The target is a MarR family transcriptional regulator from Trinickia, and the sequence used here may cover just one of its domains.

Target sequence: MTVLLYLWTAWQESPDKPWSLPKLGKRTDLPMSTLRRTLSRLQGAGLVELRMSEDDERTTAALSSAGIEFSTQLFRPE

The binder is a 69-residue miniprotein with three helices, and it starts as: SSRRIARRYRRILRRRIRRLGGAGSPMGGRRLEALIEVIAEMIEETDDEEQYEKLMSILEAAMEVLEAA

Predicted structure:
């Protein structure tokens, strides 16, 4: 839940600038191992995409199109 | 409204999730099953009643898609 909420927040703030895993870990207050496991599960469900950063080979995470639809239904006020 | 009720019906609800996941997914049933499991775990973990109800609605729709397969 928390990881997905922050990915949705990141998409709303800057759709073309996904957050790195260190930034996401700081914002969620999760250990990196827990964060990576959660992201792997979300990726397997088709909700998240993981991408290599161009500068540092750091991984970034962003919602997929299905993840945006799912998160919008979950977090948007009716 | 009870989380125990949602856990008890988890197996039954999986049969109905097919329609939601098939609308734009080329990956077929495996991806849909993974999505259902993520939703079910979120339902078991959330303490927010509004989030719980939204998750249940999404799960119900997704279970209908799965059963129609």
């Amino acid at each position: 839940m928390t990881v997905l909420l922050y990915l949705w927040t990141a998409w709303q703030e800057s759709p073309d600038k996904p957050w790195s895993l260190p930034k996401l870990g700081k914002r969620t207050d999760l250990p990196m191992s827990t964060l990576r496991r959660t992201l792997s599960r979300l990726q397997g469900a088709g909700l998240v995409e993981l991408r290599m950063s161009e500068d540092d080979e750091r991984t970034t995470a962003a919602l997929s199109s299905a993840g945006i639809e799912f998160s919008t239904q979950l977090f948007r006020p009716e | 409204s009870s989380r125990r009720i949602a856990r008890r019906y988890r197996r039954i609800l999986r049969r109905r999730i097919r329609r939601l996941g098939g609308a734009g997914s080329p990956m077929g049933g495996r991806r849909l099953e993974a999505l259902i499991e993520v939703i079910a775990e979120m339902i078991e973990e959330t303490d927010d009643e509004e989030q719980y109800e939204k998750l249940m609605s999404i799960l119900e729709a997704a279970m209908e898609v799965l059963e129609a397969a």

The site is a mostly helical patch on the target, where nonpolar A45, L47, F70 and L74 lie alongside polar R41, Q73 and R76. From the binder's second helix, R31 and A34 rest against target A45, while L35, I39 and M42 gather around target F70 and E41 forms a salt bridge with target R41. The third helix covers target F70, Q73 and L74.

Each mutant is built on the best design so far, called the baseline, and compared with it. Edits always refer to binder residues. All structures and binding effects described here are computed, and it would take experiments to confirm them.

What does A34I+K54M do, enlarging an alanine in the second helix and removing a charge from the third?

Result: The mutant is less likely to bind, by the model. In the baseline, A34 sits against target A45, while K54 leans on target L74 and hydrogen-bonds to the backbone of target R76. Methionine cannot donate that bond, and isoleucine may crowd a small space. Both explanations are inferences, since the mutant has no reliable placement on the target.

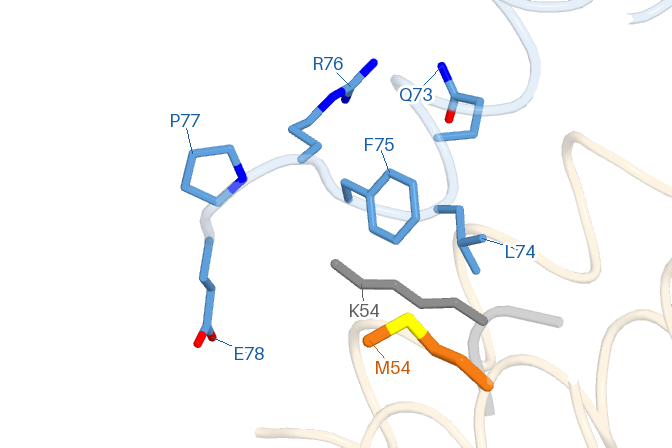
K54M beside target Q73, L74 and R76, with the old side chain in gray, the new one in orange and target residues in blue. Only one of the repeated predictions is pictured each time, with dashes for its possible hydrogen bonds; only those that persist from model to model count as bonds in the text.

How does the third helix respond to K54S+I58E?

Result: Computed binding goes down. No dependable complex emerges, but serine is probably too short to reach the target R76 backbone as lysine does. Glutamate also puts a charge where I58 meets target F70 and Q73, and burying a charge beside an aromatic ring is usually costly.

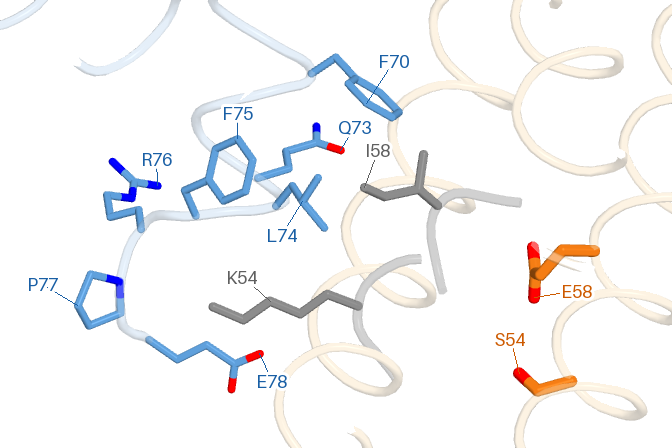
K54S+I58E overlaid on the baseline pose, near target F70, Q73, L74 and R76.

What happens with M42Q+L55Y, which brings an amide to the second helix and a phenol ring to the third?

Result: This pair underperforms in silico. Binder M42 and L55 supply nonpolar contact to target F70 and L74, respectively. Glutamine may be too polar for its place and tyrosine too bulky, although the mutant's position is too uncertain to tell.

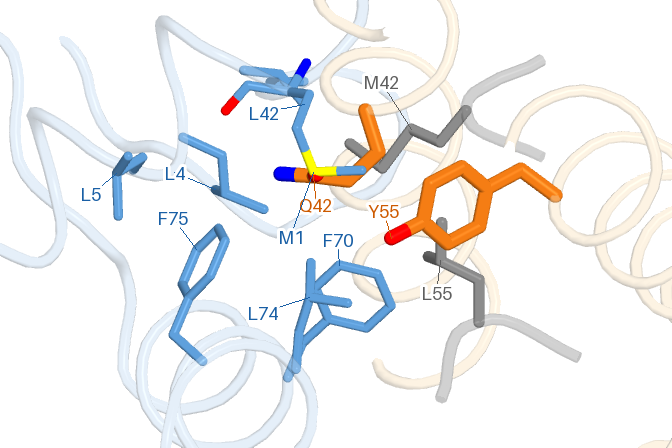
M42Q+L55Y overlaid on the baseline pose, among target M1, L4, F70 and L74.

At the same positions, how does M42R+L55M fare?

Result: It is inferior by the score, and its binding mode is unresolved. Methionine keeps position 55 nonpolar next to target L74, so the likelier problem is arginine's charge near target F70. Neither edit is tested alone.

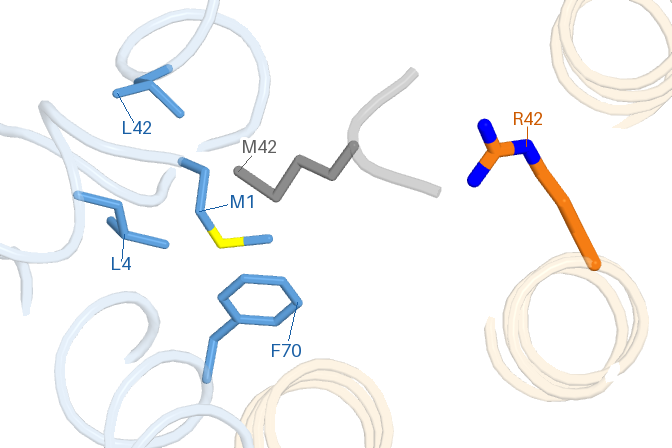
M42R overlaid on the baseline pose, with target M1, L4, L42 and F70.

What follows from I58V+E67R, both in the third helix?

Result: The pair is expected to reduce affinity, so the starting design remains the baseline. Valine trims a carbon from the side chain touching target F70 and Q73, whereas E67 has no lasting contact to lose. Looser packing or the charge reversal could be responsible, and the model gives no trustworthy arrangement to distinguish them.

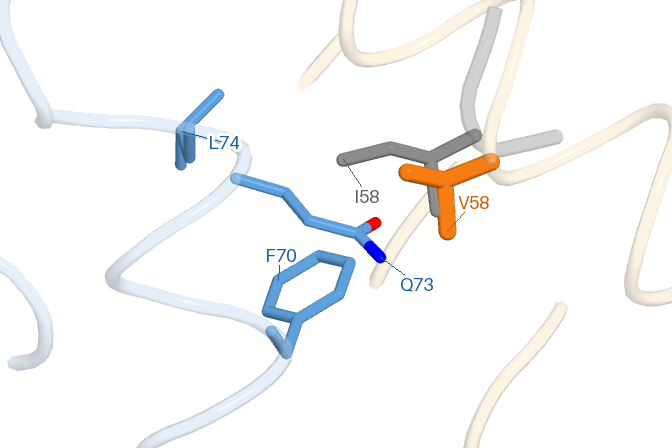
I58V beside target F70, Q73 and L74.

What about L35F+E50V, with an aromatic ring in the second helix and an acid removed from the third?

Result: Computed binding goes up sharply, and this mutant becomes the baseline. Where L35 touches target A45, L47 and F70, F35 concentrates on L47 and F70. Binder V50 only grazes target E78. The first helix also joins in, with Y9 hydrogen-bonding to target Q73 and R16 forming a salt bridge with target E69, while I39 and M42 let go of target F70.

The ring plausibly fills the nonpolar patch better, and removing E50 may ease repulsion from target E78. The gain cannot be assigned to either edit alone.

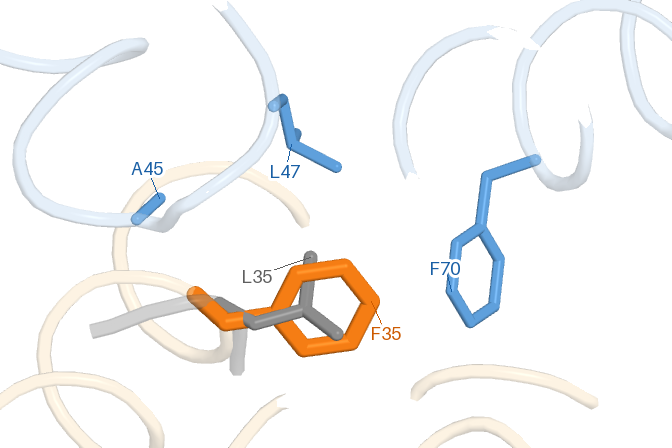
L35F beside target A45, L47 and F70.

How does R31V+V50R compare, taking an arginine from the second helix and adding one to the third?

Result: By the model, it is far less likely to bind, and no clear docking geometry appears. Valine may fail to reach target A45 and G46 as R31 does, and it is less favorable in a helix. An arginine at position 50 could in principle pair with target E78, but nothing here shows that it does.

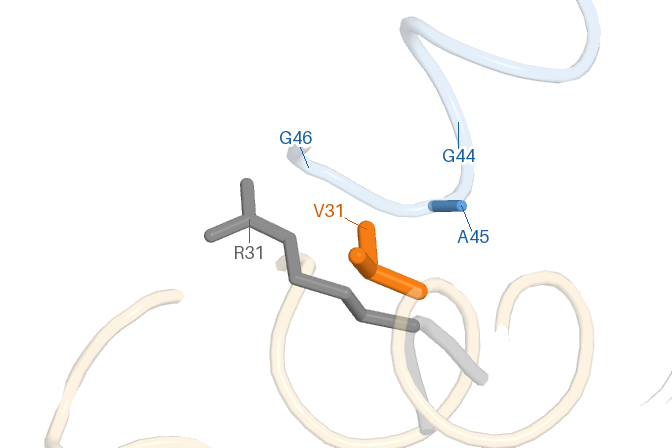
R31V overlaid on the baseline pose, near target G44, A45 and G46.

What is the effect of I43A+K54L, in the second and third helices?

Result: The mutant underperforms badly in silico. In this baseline, K54 hydrogen-bonds to the backbone of target Q73 and R76 and forms a salt bridge with target E78. Leucine can do none of this. I43 has no regular target partner but may support the binder's fold. With no credible bound structure, the cause stays open.

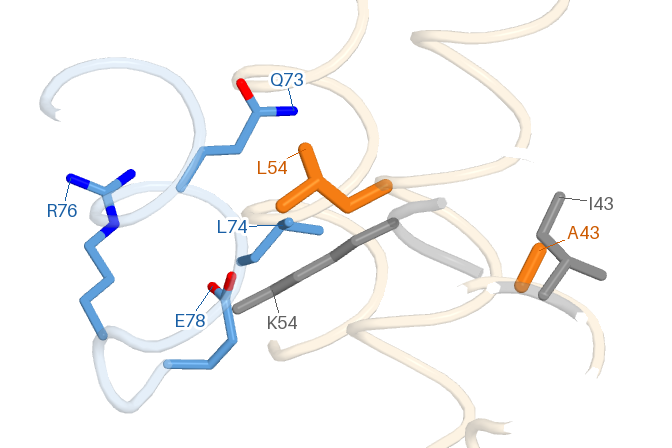
I43A+K54L overlaid on the baseline pose, with target Q73, L74, R76 and E78.

What comes of enlarging two nonpolar side chains in the second helix with F35W+V38I?

Result: These edits are expected to reduce affinity greatly. Binder F35 fits against target L47 and F70, and V38 against target L42. The mutant cannot be placed with confidence, and one reading is that this patch lacks room for one or both larger groups.

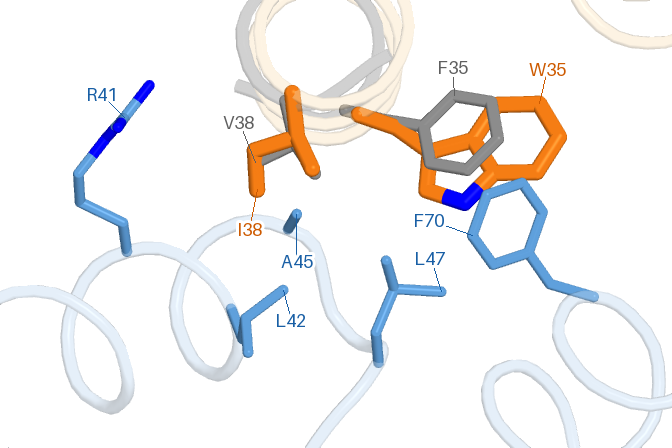
F35W+V38I near target L42, A45, L47 and F70.

How does R3F+R10A, which replaces two arginines in the first helix, affect the design?

Result: It is far inferior by the score. Neither position holds a steady target contact before or after, so direct contacts do not explain this. Elsewhere, binder R16 and I17 leave target F70 while I39 and M42 return to it, and Q51 loses a hydrogen bond to the target L74 backbone. Altered charge or helix packing may be shifting the whole binder.

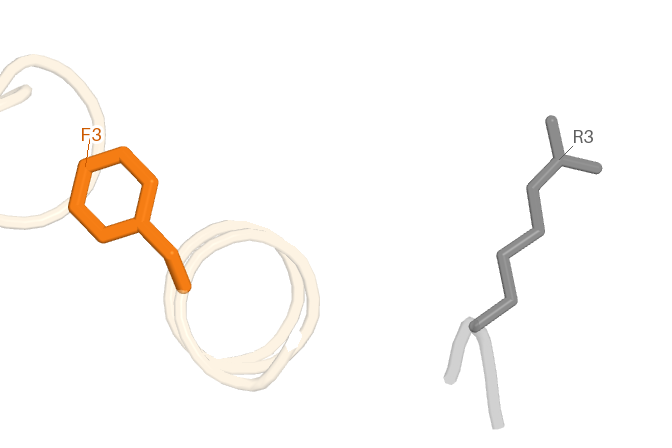
R3F with the baseline binder overlaid on the mutant's pose, and no target residue near enough to draw.

What happens when Y9E+L55R places charges in the first and third helices?

Result: Computed binding drops steeply. Y9 lies against target Q73 and hydrogen-bonds to it, whereas E9 finds no stable partner. R55 keeps contact with target L74 and adds a hydrogen bond to its backbone, but binder Q51 and K54 lose their bonds to the backbone of target L74 and Q73, respectively. A new hydrogen bond apparently need not repay the disruption around it.

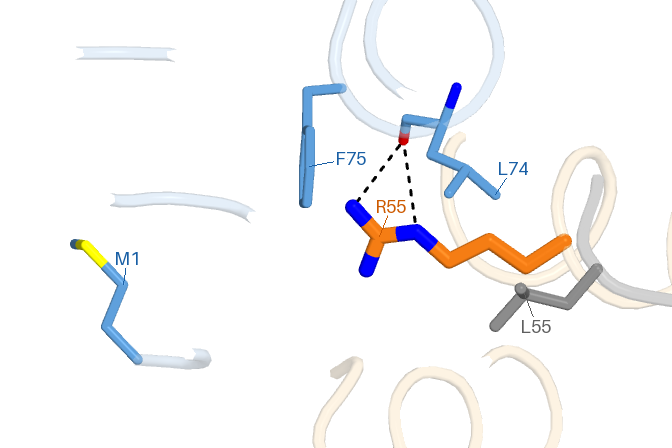
L55R beside target M1, L74 and F75.

What does shortening side chains in those same helices with L13V+I58V do?

Result: The model makes this mutant much less likely to bind. L13's faint contact with target F70 and Q73 disappears, and V58 keeps target F70 but gives up Q73 and L74. Binder Y9 also loses its hydrogen bond to target Q73. Both mutants containing I58V fare worse, which suggests that isoleucine's reach matters, though each carries another edit.

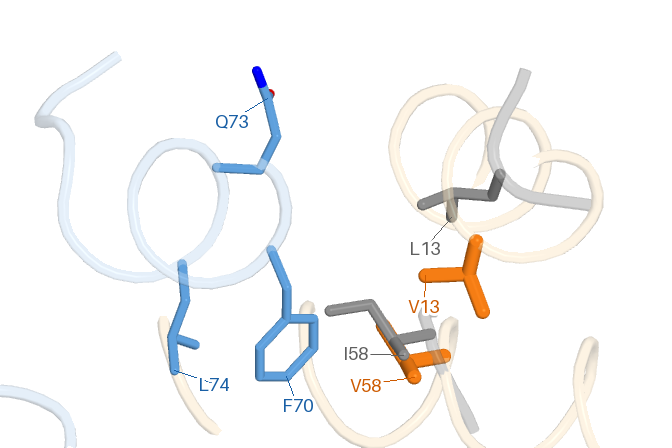
L13V+I58V around target F70, Q73 and L74.

How does the second helix take R31E+I39L, a charge reversal plus a change in branching?

Result: This mutant outperforms the baseline in silico and replaces it. E31 lies against target A45 and G46 just as arginine does, so that contact does not seem to need a positive charge. L39 reaches target F70, which I39 no longer steadily touches.

In the first helix, R8 now hydrogen-bonds to target Q73, while Y9 switches its bond to the target F70 backbone and packs against that residue. R16 loses its salt bridge with target E69. Leucine's shape may suit the target's ring better, but the two edits are not separated.

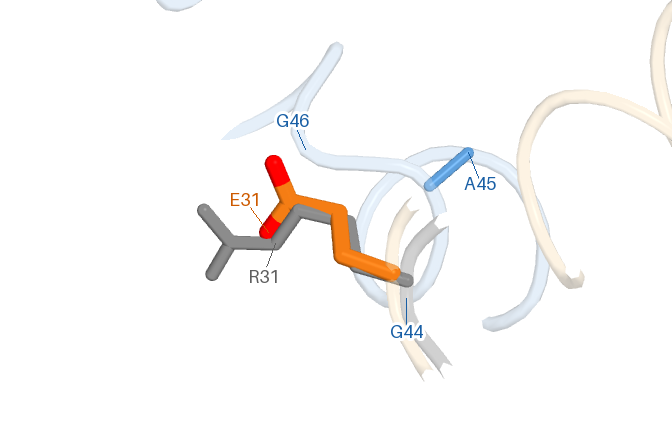
R31E beside target G44, A45 and G46.

What is the outcome of F35Y+L55A, adding a hydroxyl in the second helix and cutting back a leucine in the third?

Result: A large reduction in affinity is expected, and the model settles on no convincing complex. Binder F35 now sits among target A45, L47 and F70, where a hydroxyl might be buried without a partner. Alanine would probably forfeit much of L55's packing against target F70 and L74.

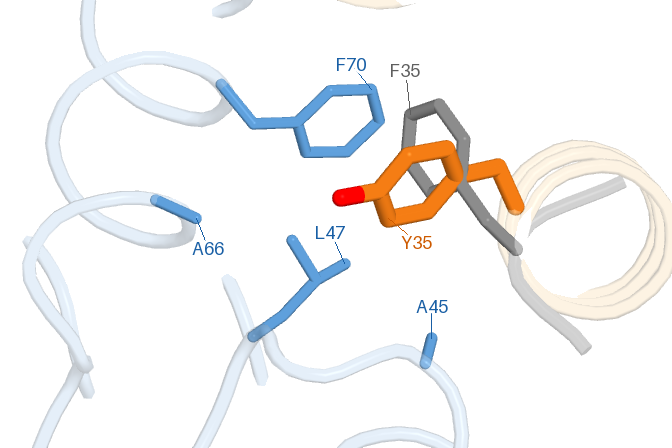
F35Y among target A45, L47, A66 and F70.

Where does I12D+K54L, in the first and third helices, leave the design?

Result: Computed binding falls a long way, with the mutant's placement uncertain. I12 brushes target E69, so aspartate there could be repelled. Leucine again removes the amine that K54 offers to the backbone of target Q73 and R76, a possible cause shared with the earlier edits at this position.

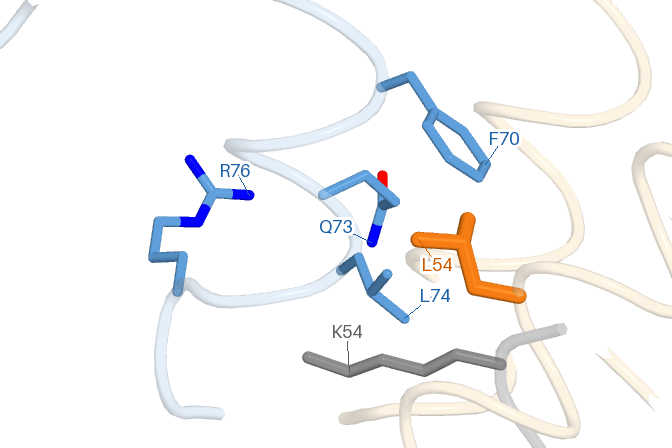
K54L overlaid on the baseline pose, near target F70, Q73, L74 and R76.

What does L20V+M42F bring, with a smaller side chain in the first helix and a ring in the second?

Result: The pair is expected to enhance affinity and is carried forward. Position 20 makes no consistent target contact with either residue. F42 retains methionine's contacts with target M1 and F70 and extends to target L4. Binder I12 also settles against target E69, and E45 hydrogen-bonds to the target M1 backbone.

A broad nonpolar ring may suit this surface better than the glutamine or arginine tried earlier, although an indirect contribution from L20V remains possible.

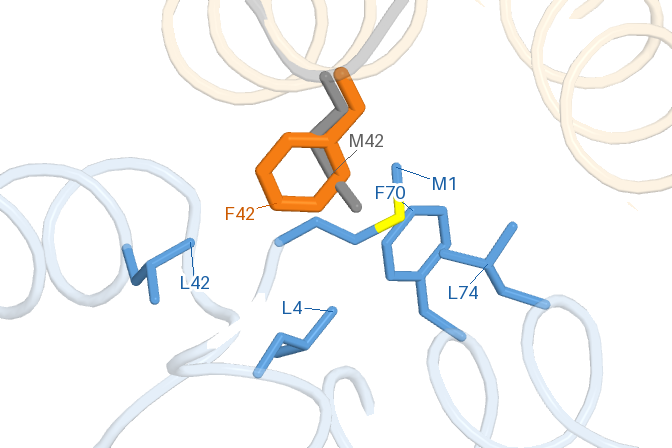
M42F among target M1, L4, L42, F70 and L74.

What changes with A23M+E44G, in a loop and the second helix?

Result: Computed binding stays about the same, and the baseline is kept. Neither position engages the target steadily in either design, which is consistent with the lack of effect.

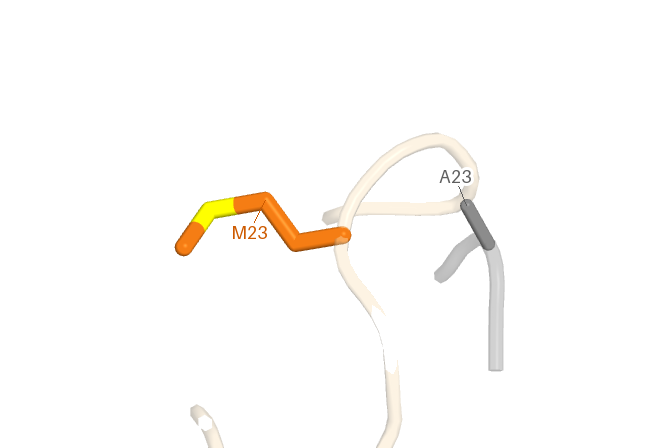
A23M with the baseline binder overlaid on the mutant's pose, and no target residue close enough to show.

The best design overall carries L20V+R31E+L35F+I39L+M42F+E50V. It is far superior to the start by the score, and its interface is predicted with confidence.

Final sequence: SSRRIARRYRRILRRRIRRVGGAGSPMGGRELEAFIEVLAEFIEETDDEVQYEKLMSILEAAMEVLEAA

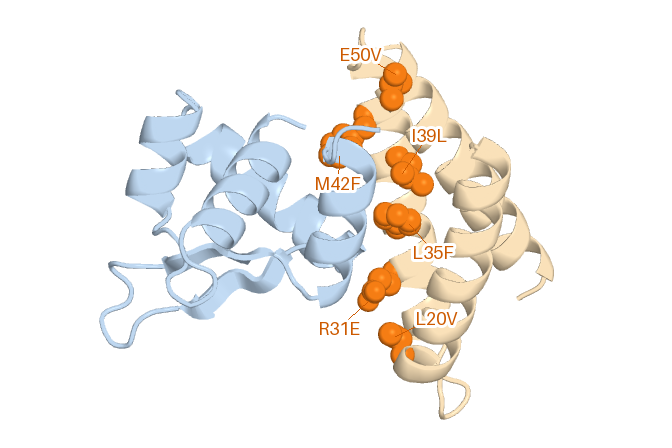
The whole final complex, with the target in pale blue, the binder in pale orange and side chains that differ from the start as orange spheres.

The predictions favor a binder that surrounds target F70 and its neighbors with well-fitted nonpolar side chains. Phenylalanine at position 35 spans target L47 and F70, and phenylalanine at 42 extends the patch to target M1 and L4. Binder L39, L55 and I58 complete the packing around the ring, with L55 also covering target L74 and V38 meeting target L42.

Around this core, they favor polar groups long enough to reach a partner. Binder K54 bonds to the backbone of target Q73 and R76 and pairs with target E78, and every mutant that replaces it fares worse. Y9 offers both a ring and a hydroxyl to target F70, R8 engages target E69 and Q73, and E41 pairs with target R41. Position 31 reaches target A45 and G46 with either glutamate or arginine.

Because the edits come in pairs, advice on single positions is inferred. On that basis, the predictions favor keeping K54 and Y9 and avoiding charged or polar groups at 42, 55 and 58, shorter side chains at 55 and 58, and rings larger or more polar than phenylalanine at 35.